# Tuning a minibinder against a putative bacterial nucleoid DNA-binding protein

The starting design is a 65-residue minibinder that lays its first strand alongside a strand of its target, a putative nucleoid DNA-binding protein from Enterobacterales. All structures and binding outcomes here are computer predictions, not measurements.

The target sequence: MTSNPTLALNGEAILLKNMRVTVSQQFQDKDQSGQTSATTKSEQGIKGKELRVSGEIPYKNPEILRRIFELASATDTSGQRQKYRVAHEAARAVNFREAIFTGTLDAPPQDGRMSWLVTFTLTEHIST

The starting binder: SNYRVIIEMKDGVLKARPFDADDNLLFEVAQKNPPPSAFGMDDDDEDSPIMKLFRKKVKKALANQ

Here is the predicted structure of the unmutated complex.
Amino acid sequence: MTSNPTLALNGEAILLKNMRVTVSQQFQDKDQSGQTSATTKSEQGIKGKELRVSGEIPYKNPEILRRIFELASATDTSGQRQKYRVAHEAARAVNFREAIFTGTLDAPPQDGRMSWLVTFTLTEHIST
Amino acid sequence: SNYRVIIEMKDGVLKARPFDADDNLLFEVAQKNPPPSAFGMDDDDEDSPIMKLFRKKVKKALANQ
Repeated sequence: MTSNPTLALNGEAILLKNMRVTVSQQFQDKDQSGQTSATTKSEQGIKGKELRVSGEIPYKNPEILRRIFELASATDTSGQRQKYRVAHEAARAVNFREAIFTGTLDAPPQDGRMSWLVTFTLTEHIST
Repeated sequence: SNYRVIIEMKDGVLKARPFDADDNLLFEVAQKNPPPSAFGMDDDDEDSPIMKLFRKKVKKALANQ
């Protein structure tokens, strides 16, 4: 039985209340493709899944929000976007492994709930 | 035809929701305690039995539009 699942990036747990994680992937009907799967993936780079995360951070724990912003803006030693090994049960179910932050990291306040509503997207990274 | 699948995992239940090119939901399936990689959708991997059935159901749904 899976307890309340957590999200971890490079082994660091991301603590969000009421976390929702979804994975999205585009597919093509193979009868109409004409493509070889290996060539398409290799030559075009990132063609992977998107993992969308939402959750709440209590105002009393602003350090959690600060850390997520730091992770989203981090670069590796080569100056490229930091790649994260993603651990979550949804990611495991679909073979979502390594990703970078893409899109917008939003954290609007929810004053009636004394928390920020954090949303962000991780895009599966496939080396070229 | 292109389609998009949205997968969510909650309380050990995986839900998969395929959408057609016009963003119409085709159907929803739920799988309790899926084995690892059960919905692995990479072209490099052999489809699991669950994924084979899922693709077949999507193909039927797309043909019936």

Binder residues Ser1, Tyr3, Val5 and Ile7 form a ladder of backbone hydrogen bonds with target Asp29, Phe27, Gln25 and Val23. The side chains of Tyr3 and Val5 rest on target Phe27, while binder loop residues 37 to 39 hold the target backbone at Arg92 and Ala93, in a helix. Salt bridges include binder Glu8 with target Arg20 and binder Lys59 with target Asp31. Each mutant is compared with the reference, the best design so far.

1. How does phenylalanine in place of Lys10 affect this binder? It probably underperforms the reference, so lysine stays. Lys10, on the first strand, has no steady partner, whereas the ring lies against target Asn18, Met19 and Arg20. The binder shifts, and its Met9 gains a backbone bond to target Val21, but its Ser37 and Phe39 lose theirs to the target helix. The new packing may not repay that disturbance.

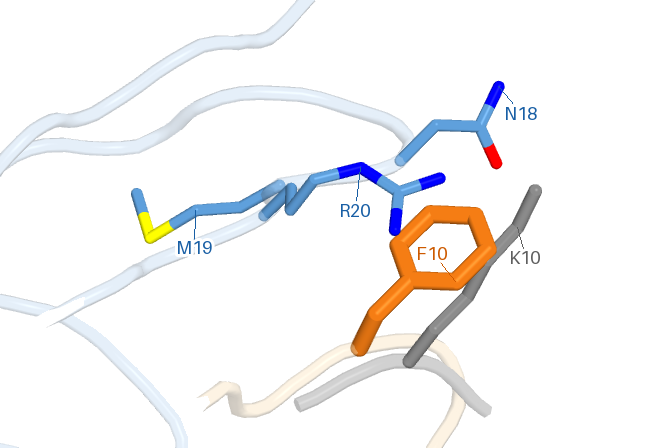
Phenylalanine (orange) in place of Lys10 (gray) by target Asn18, Met19 and Arg20 (blue), with the old binder overlaid on the new pose. Throughout, dashed lines are the polar contacts of just the one model drawn; only those that persist from model to model count as bonds in the text.

2. True or false: phenylalanine in place of Arg4, with leucine in place of Lys59, would boost affinity? False; predicted affinity stays about level, and neither swap is kept. On the strand, Phe4 turns a glancing contact into packing on target Gln26. In the binder's helix, Leu59 gives up the salt bridge to target Asp31 and leans on Asp29 instead. Gains and losses may cancel.

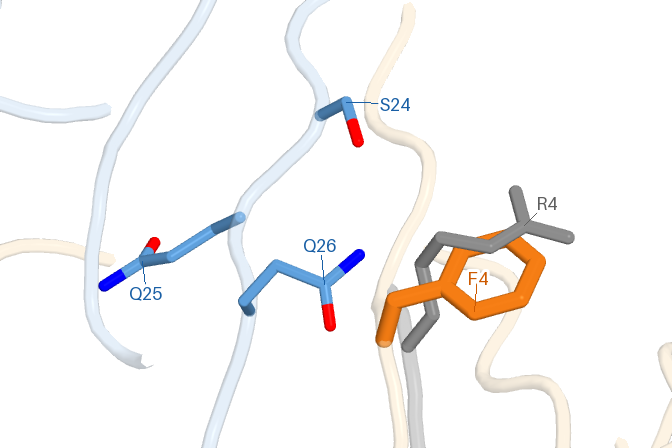
Phenylalanine in place of Arg4, with target Ser24, Gln25 and Gln26.

3. Does glycine in place of Asp45 leave binding unchanged? No, predicted binding goes up, and this mutant becomes the reference. The aspartate only grazes target Asn95, and the glycine only grazes target Lys41 and Gln44. Nearby, binder Met41 leaves target Phe27 for Ile46 and a hydrogen bond to Asn95, while binder Asp42 loses both a salt bridge to target Lys49 and an unfavorable approach to Glu124. A more flexible, less acidic loop may settle more comfortably.

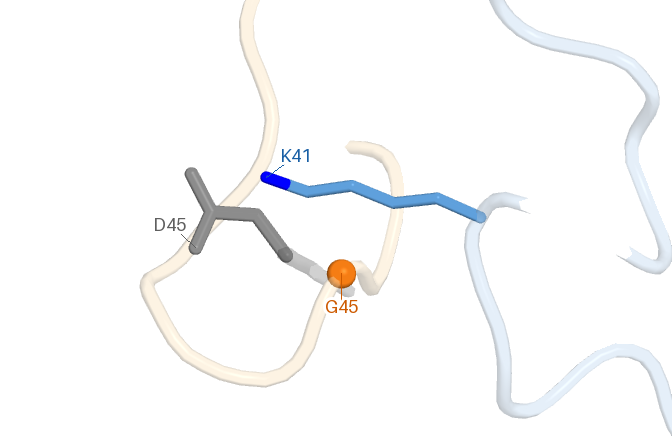
Glycine in place of Asp45 near target Lys41, with the old binder overlaid on the new pose.

4. How does the binder fare with methionine in place of Ile7 and tyrosine in place of Asp42? It probably outperforms the reference, and both swaps carry forward. Met7 keeps the backbone bond to target Val23 and the contact with Val94, and its longer, flexible side chain also packs against Val23. In the loop, Tyr42 brushes target Asn95, where Asp42 had no steady partner left. Fuller hydrophobic packing is a plausible cause, but neither swap is tested alone.

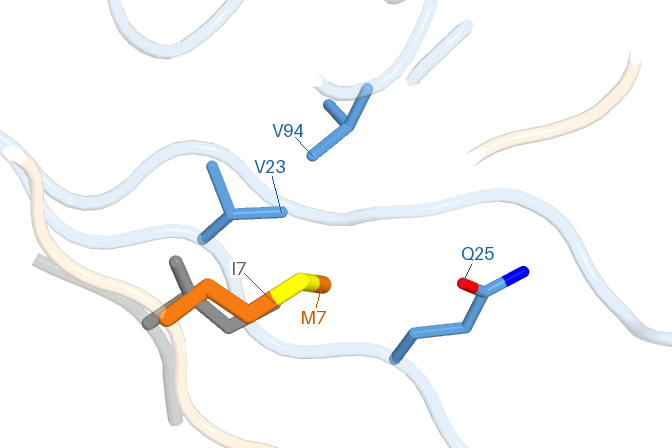
Methionine in place of Ile7, with target Val23, Gln25 and Val94.

5. Is it true that tryptophan in place of Arg4, with leucine in place of Gly45, would raise affinity? No; predicted affinity falls sharply, and the reference stands. Trp4 rests on target Gln26, which arginine only skims, and Leu45 hardly reaches the target. Binder Met41 loses its hydrogen bond to target Asn95, and binder Asp43 its salt bridge to target Arg97. Losing glycine's flexibility may unsettle the loop, though the bulky tryptophan could share the blame.

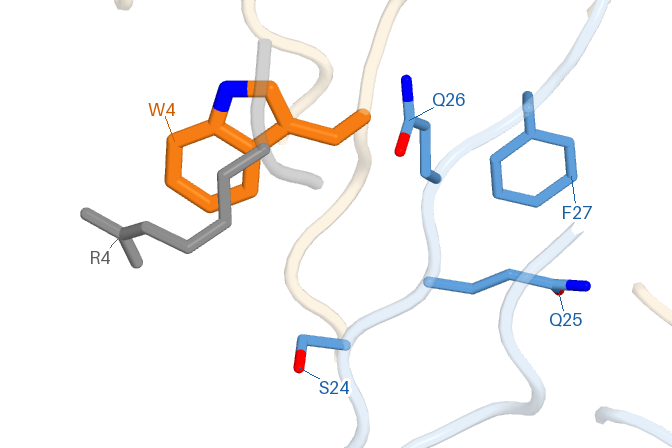
Tryptophan in place of Arg4, with target Ser24 through Phe27.

6. Is binding unchanged by leucine in place of Val5 and glutamine in place of Met51? No, predicted binding drops steeply, and both swaps are discarded. In the reference, Val5 on the strand and Met51 on the helix both press against target Phe27. The mutant cannot be placed reliably, so its contacts are unknown. Reshaping one hydrophobic neighbor of that ring and making another polar may spoil the fit.

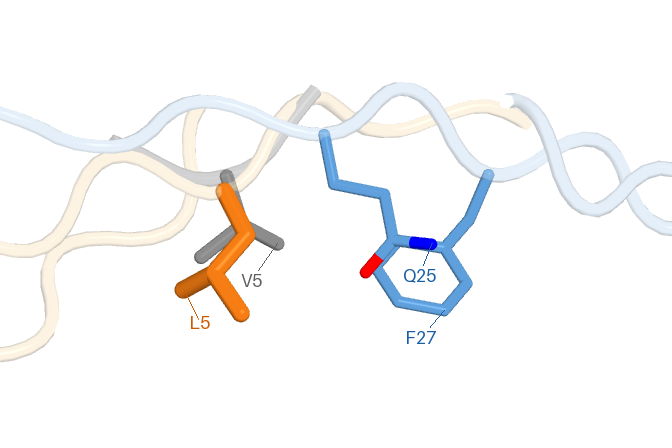
Leucine in place of Val5, with target Gln25 and Phe27.

7. What do histidine in place of Arg4 and isoleucine in place of Met9 do to this binder? It probably matches the reference, which is retained. His4 settles against target Gln26, as the other rings at this position do. Farther along the strand, Ile9 covers target Glu89 and Ala90 just as methionine does, suggesting that this spot accepts more than one hydrophobic shape.

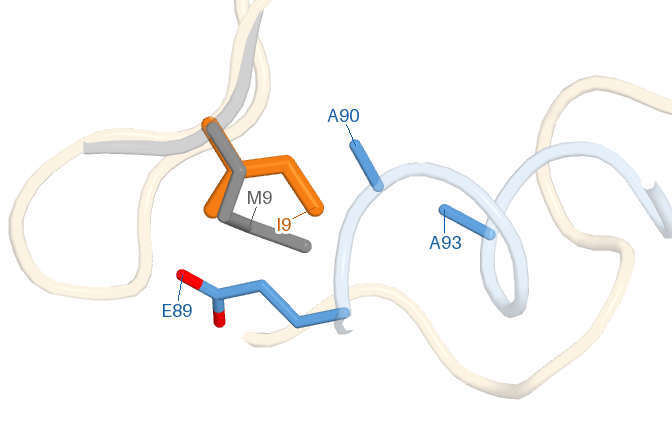
Isoleucine in place of Met9, with target Glu89, Ala90 and Ala93.

8. True or false: leucine in place of Ser1 would strengthen binding? False; computed affinity holds roughly steady, so serine stays. Both residues bond to the backbone of target Asp29, and leucine adds packing against Asp29 and Asp31. A greasy side chain at the chain's tip probably earns little by lying on charged residues.

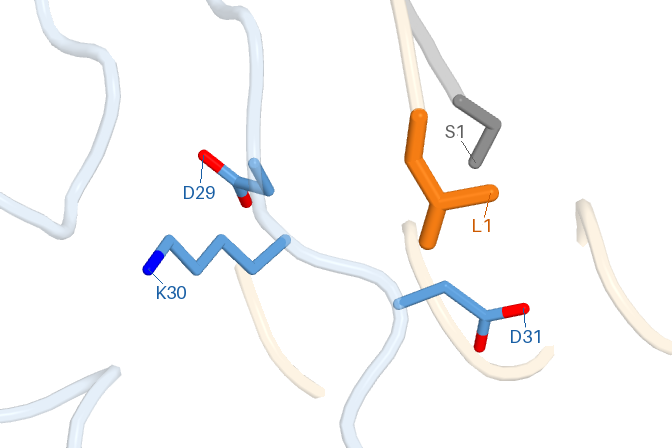
Leucine in place of Ser1, with target Asp29, Lys30 and Asp31.

9. Do isoleucine in place of Tyr3 and leucine in place of Glu8 leave binding as it is? No, modelled binding is far weaker, and neither swap survives. Ile3 preserves the backbone bond to target Phe27 but loses tyrosine's packing on it. Leu8 still lies against target Arg20 and Thr22 but cannot form the salt bridge to Arg20. Each strand swap removes a well-matched interaction, and either could drive the loss.

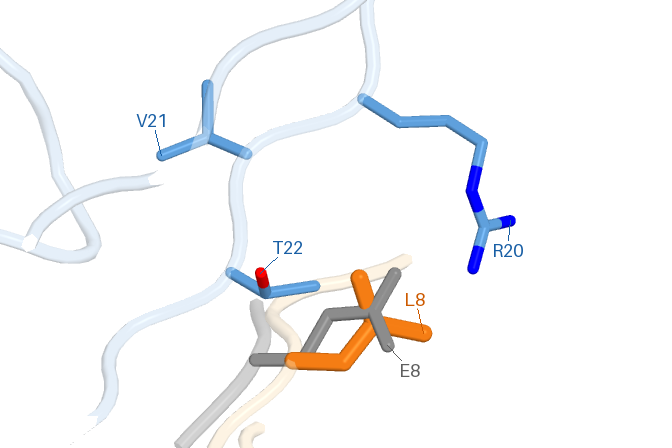
Leucine in place of Glu8, with target Arg20, Val21 and Thr22.

10. How does leucine in place of Ser37 compare with the reference? It probably underperforms by a wide margin and is dropped. In the binder's loop, serine makes backbone bonds to target Arg92 and Ala93 and sits against Asn95. Leucine keeps the Arg92 and Asn95 contacts but loses the Ala93 bond, and binder Ile6 comes off target Ser24. These modest changes hardly explain so large a fall; leucine may simply be too bulky or too greasy here.

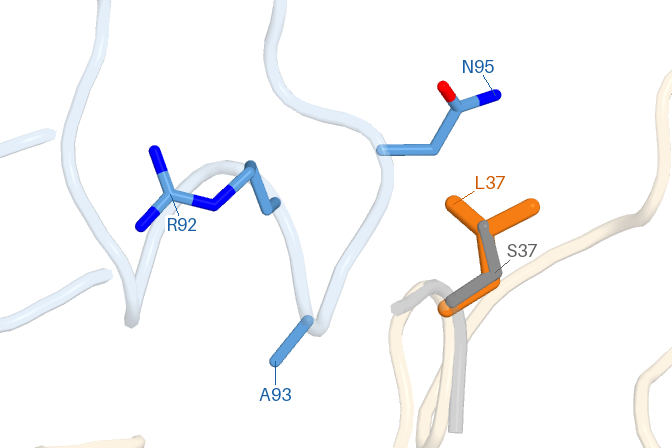
Leucine in place of Ser37 by target Arg92, Ala93 and Asn95, with the old binder overlaid on the new pose.

11. Is it true that serine in place of Arg55 would boost affinity? No; predicted affinity goes down, and arginine stays. From the binder's helix, Arg55 reaches target Phe27 and Ile46, while serine makes no lasting contact. Arginine's long side chain offers a packing surface as well as a charge, and serine is probably too short to supply it.

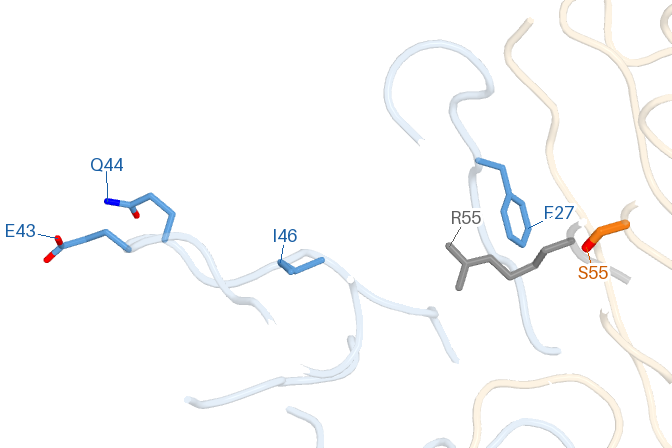
Serine in place of Arg55, with target Phe27, Glu43, Gln44 and Ile46.

12. Does serine in place of Asn2 leave binding unchanged? Yes, predicted binding is about the same, and the swap is not adopted. Both residues sit against target Gln28 from the start of the binder's strand, and serine adds a hydrogen bond to target Gln26. Such a bond may bring little because it replaces bonds to water.

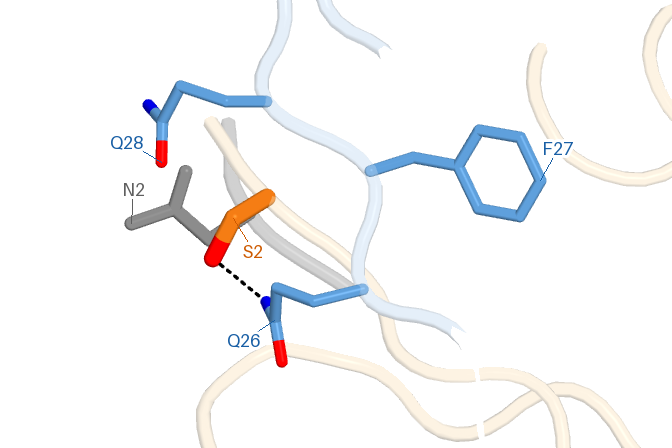
Serine in place of Asn2, with target Gln26, Phe27 and Gln28.

13. What is the effect of leucine in place of Val5 together with lysine in place of Leu14? The mutant probably falls far short of the reference and is set aside. The binder docks differently: Leu5 bonds to the backbone of target Val23 and touches Ala90, whereas valine meets Gln25 and Phe27. On the second strand, Lys14 trades faint contact with target Ala93 and Val94 for a salt bridge to Glu89. The altered strand pairing may be the cost, though either swap could cause it.

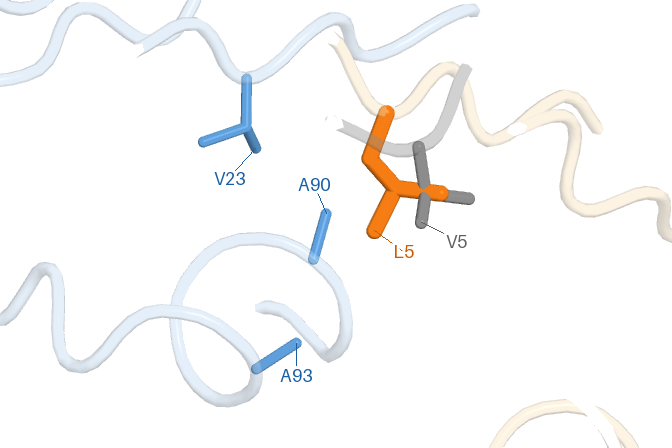
Leucine in place of Val5 by target Val23, Ala90 and Ala93, with the old binder overlaid on the new pose.

14. True or false: alanine in place of Arg55 would improve affinity? False; computed affinity declines, so arginine remains. Like serine, alanine loses the contacts with target Phe27 and Ile46. Because alanine suits a helix well, the shared result points toward missing reach more than a weakened helix.

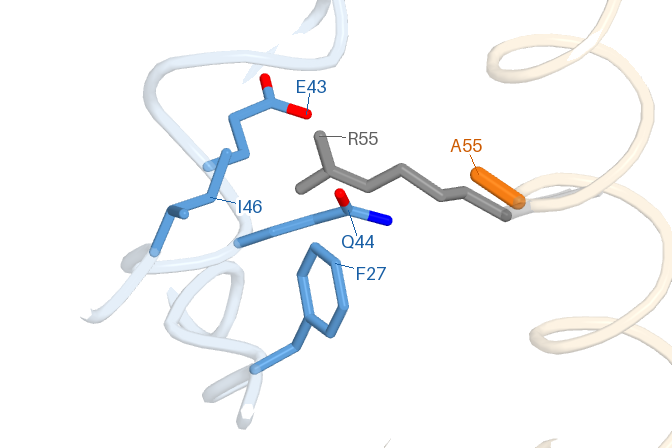
Alanine in place of Arg55, with target Phe27, Glu43, Gln44 and Ile46.

15. Is binding the same with phenylalanine in place of Tyr3 and glutamate in place of Arg55? No, it is predicted to be much weaker, and both swaps are rejected. The original residues both lie against target Phe27, and the mutant yields no dependable docked structure. Glutamate shortens the side chain and reverses its charge near target Glu43, which could be repulsive, but the loss of tyrosine's hydroxyl may also matter.

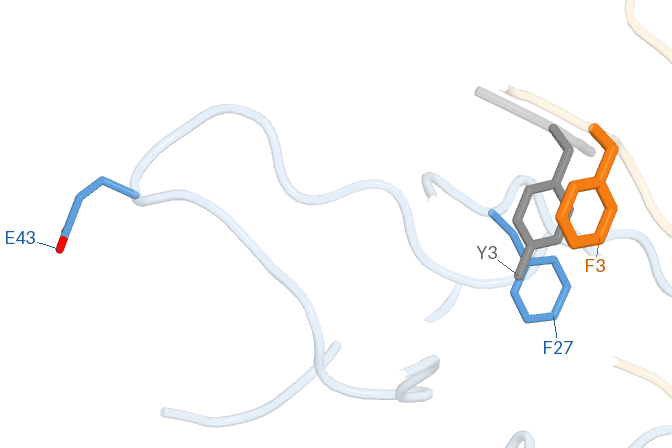
Phenylalanine in place of Tyr3, with target Phe27 and Glu43.

16. How does threonine in place of Ser37 affect this binder? It probably outperforms the reference and takes over that role. Thr37 keeps the backbone bond to target Arg92 and the packing on Asn95. It lacks the Ala93 bond, just as leucine does, so the contacts do not explain their opposite outcomes. Perhaps a small side chain that retains the hydroxyl and adds a methyl group steadies the loop.

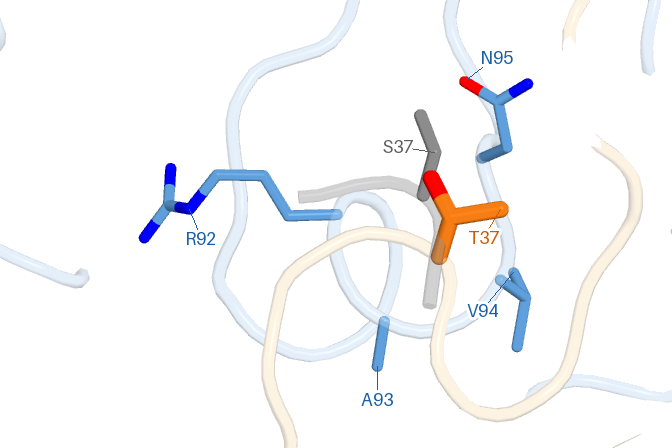
Threonine in place of Ser37, with target Arg92 through Asn95.

17. Is it true that phenylalanine in place of Lys10 would raise this reference's affinity? No; expected affinity falls, as it does in the starting design, and lysine is kept. The ring lies on target Arg20, whereas lysine has no steady partner. The added contact does not explain the decline, though a largely exposed position may suit a charged residue better.

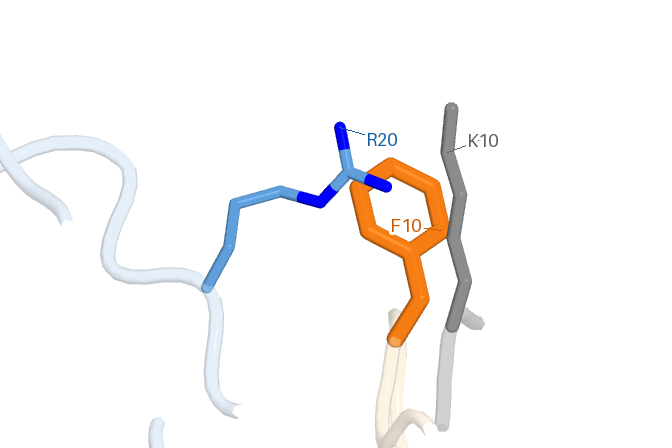
Phenylalanine in place of Lys10, with target Arg20.

18. Do phenylalanine in place of Lys10 and leucine in place of Met41 leave binding unchanged? No, predicted binding goes down, and the reference holds. Here Phe10, like lysine, finds no stable partner. In the loop, Leu41 keeps methionine's backbone hydrogen bond to target Asn95 and rests against Ile46. The result resembles that of Phe10 alone, leaving leucine's own effect uncertain.

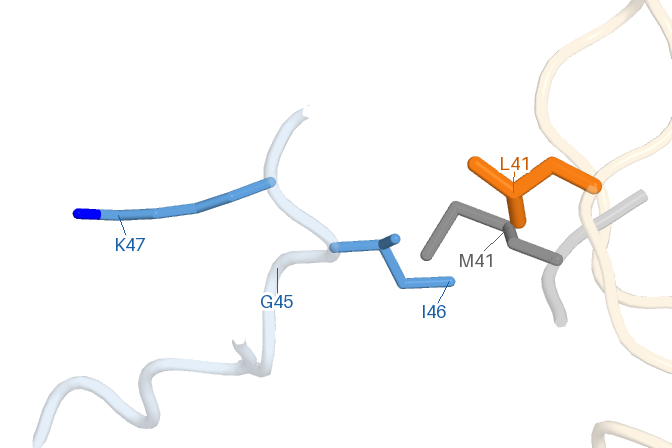
Leucine in place of Met41, with target Gly45, Ile46 and Lys47.

The best design overall is mutant 16, with methionine in place of Ile7, threonine in place of Ser37, tyrosine in place of Asp42 and glycine in place of Asp45. It is predicted to bind far better than the start, and its interface is modelled with confidence.

Its sequence: SNYRVIMEMKDGVLKARPFDADDNLLFEVAQKNPPPTAFGMYDDGEDSPIMKLFRKKVKKALANQ

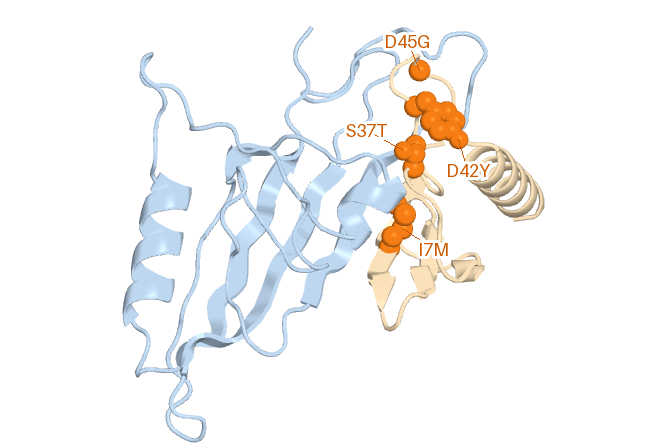
The final complex, with the target pale blue, the binder pale orange and the side chains that differ from the start as orange spheres.

For this target, the predictions favor a binder strand that pairs through positions 1, 3, 5 and 7, with side chains gathered around target Phe27. An aromatic Tyr3, a compact Val5, a hydrophobic Met51 and a long Arg55 make that cluster, though only Arg55 is tested alone. Farther along, the favored design has methionine at 7 against target Val23 and Val94, glutamate at 8 opposite target Arg20, and a hydrophobic residue at 9.

In the binder loop that meets target Arg92 through Arg97, the predictions favor threonine at 37 and glycine at 45, with binder Asp43 pairing with Arg97. Tyrosine at 42 is supported only in company with Met7.

They argue against leucine at binder position 37, short side chains at 55 and phenylalanine at 10. Leucine at 5 is also suspect, since both mutants carrying it are predicted to bind far worse. Extra contacts from binder positions 1, 2 and 4 bring no predicted gain in these mutants, so preserving the strand pairing and the packing around target Phe27 looks more valuable than adding contacts at the edges.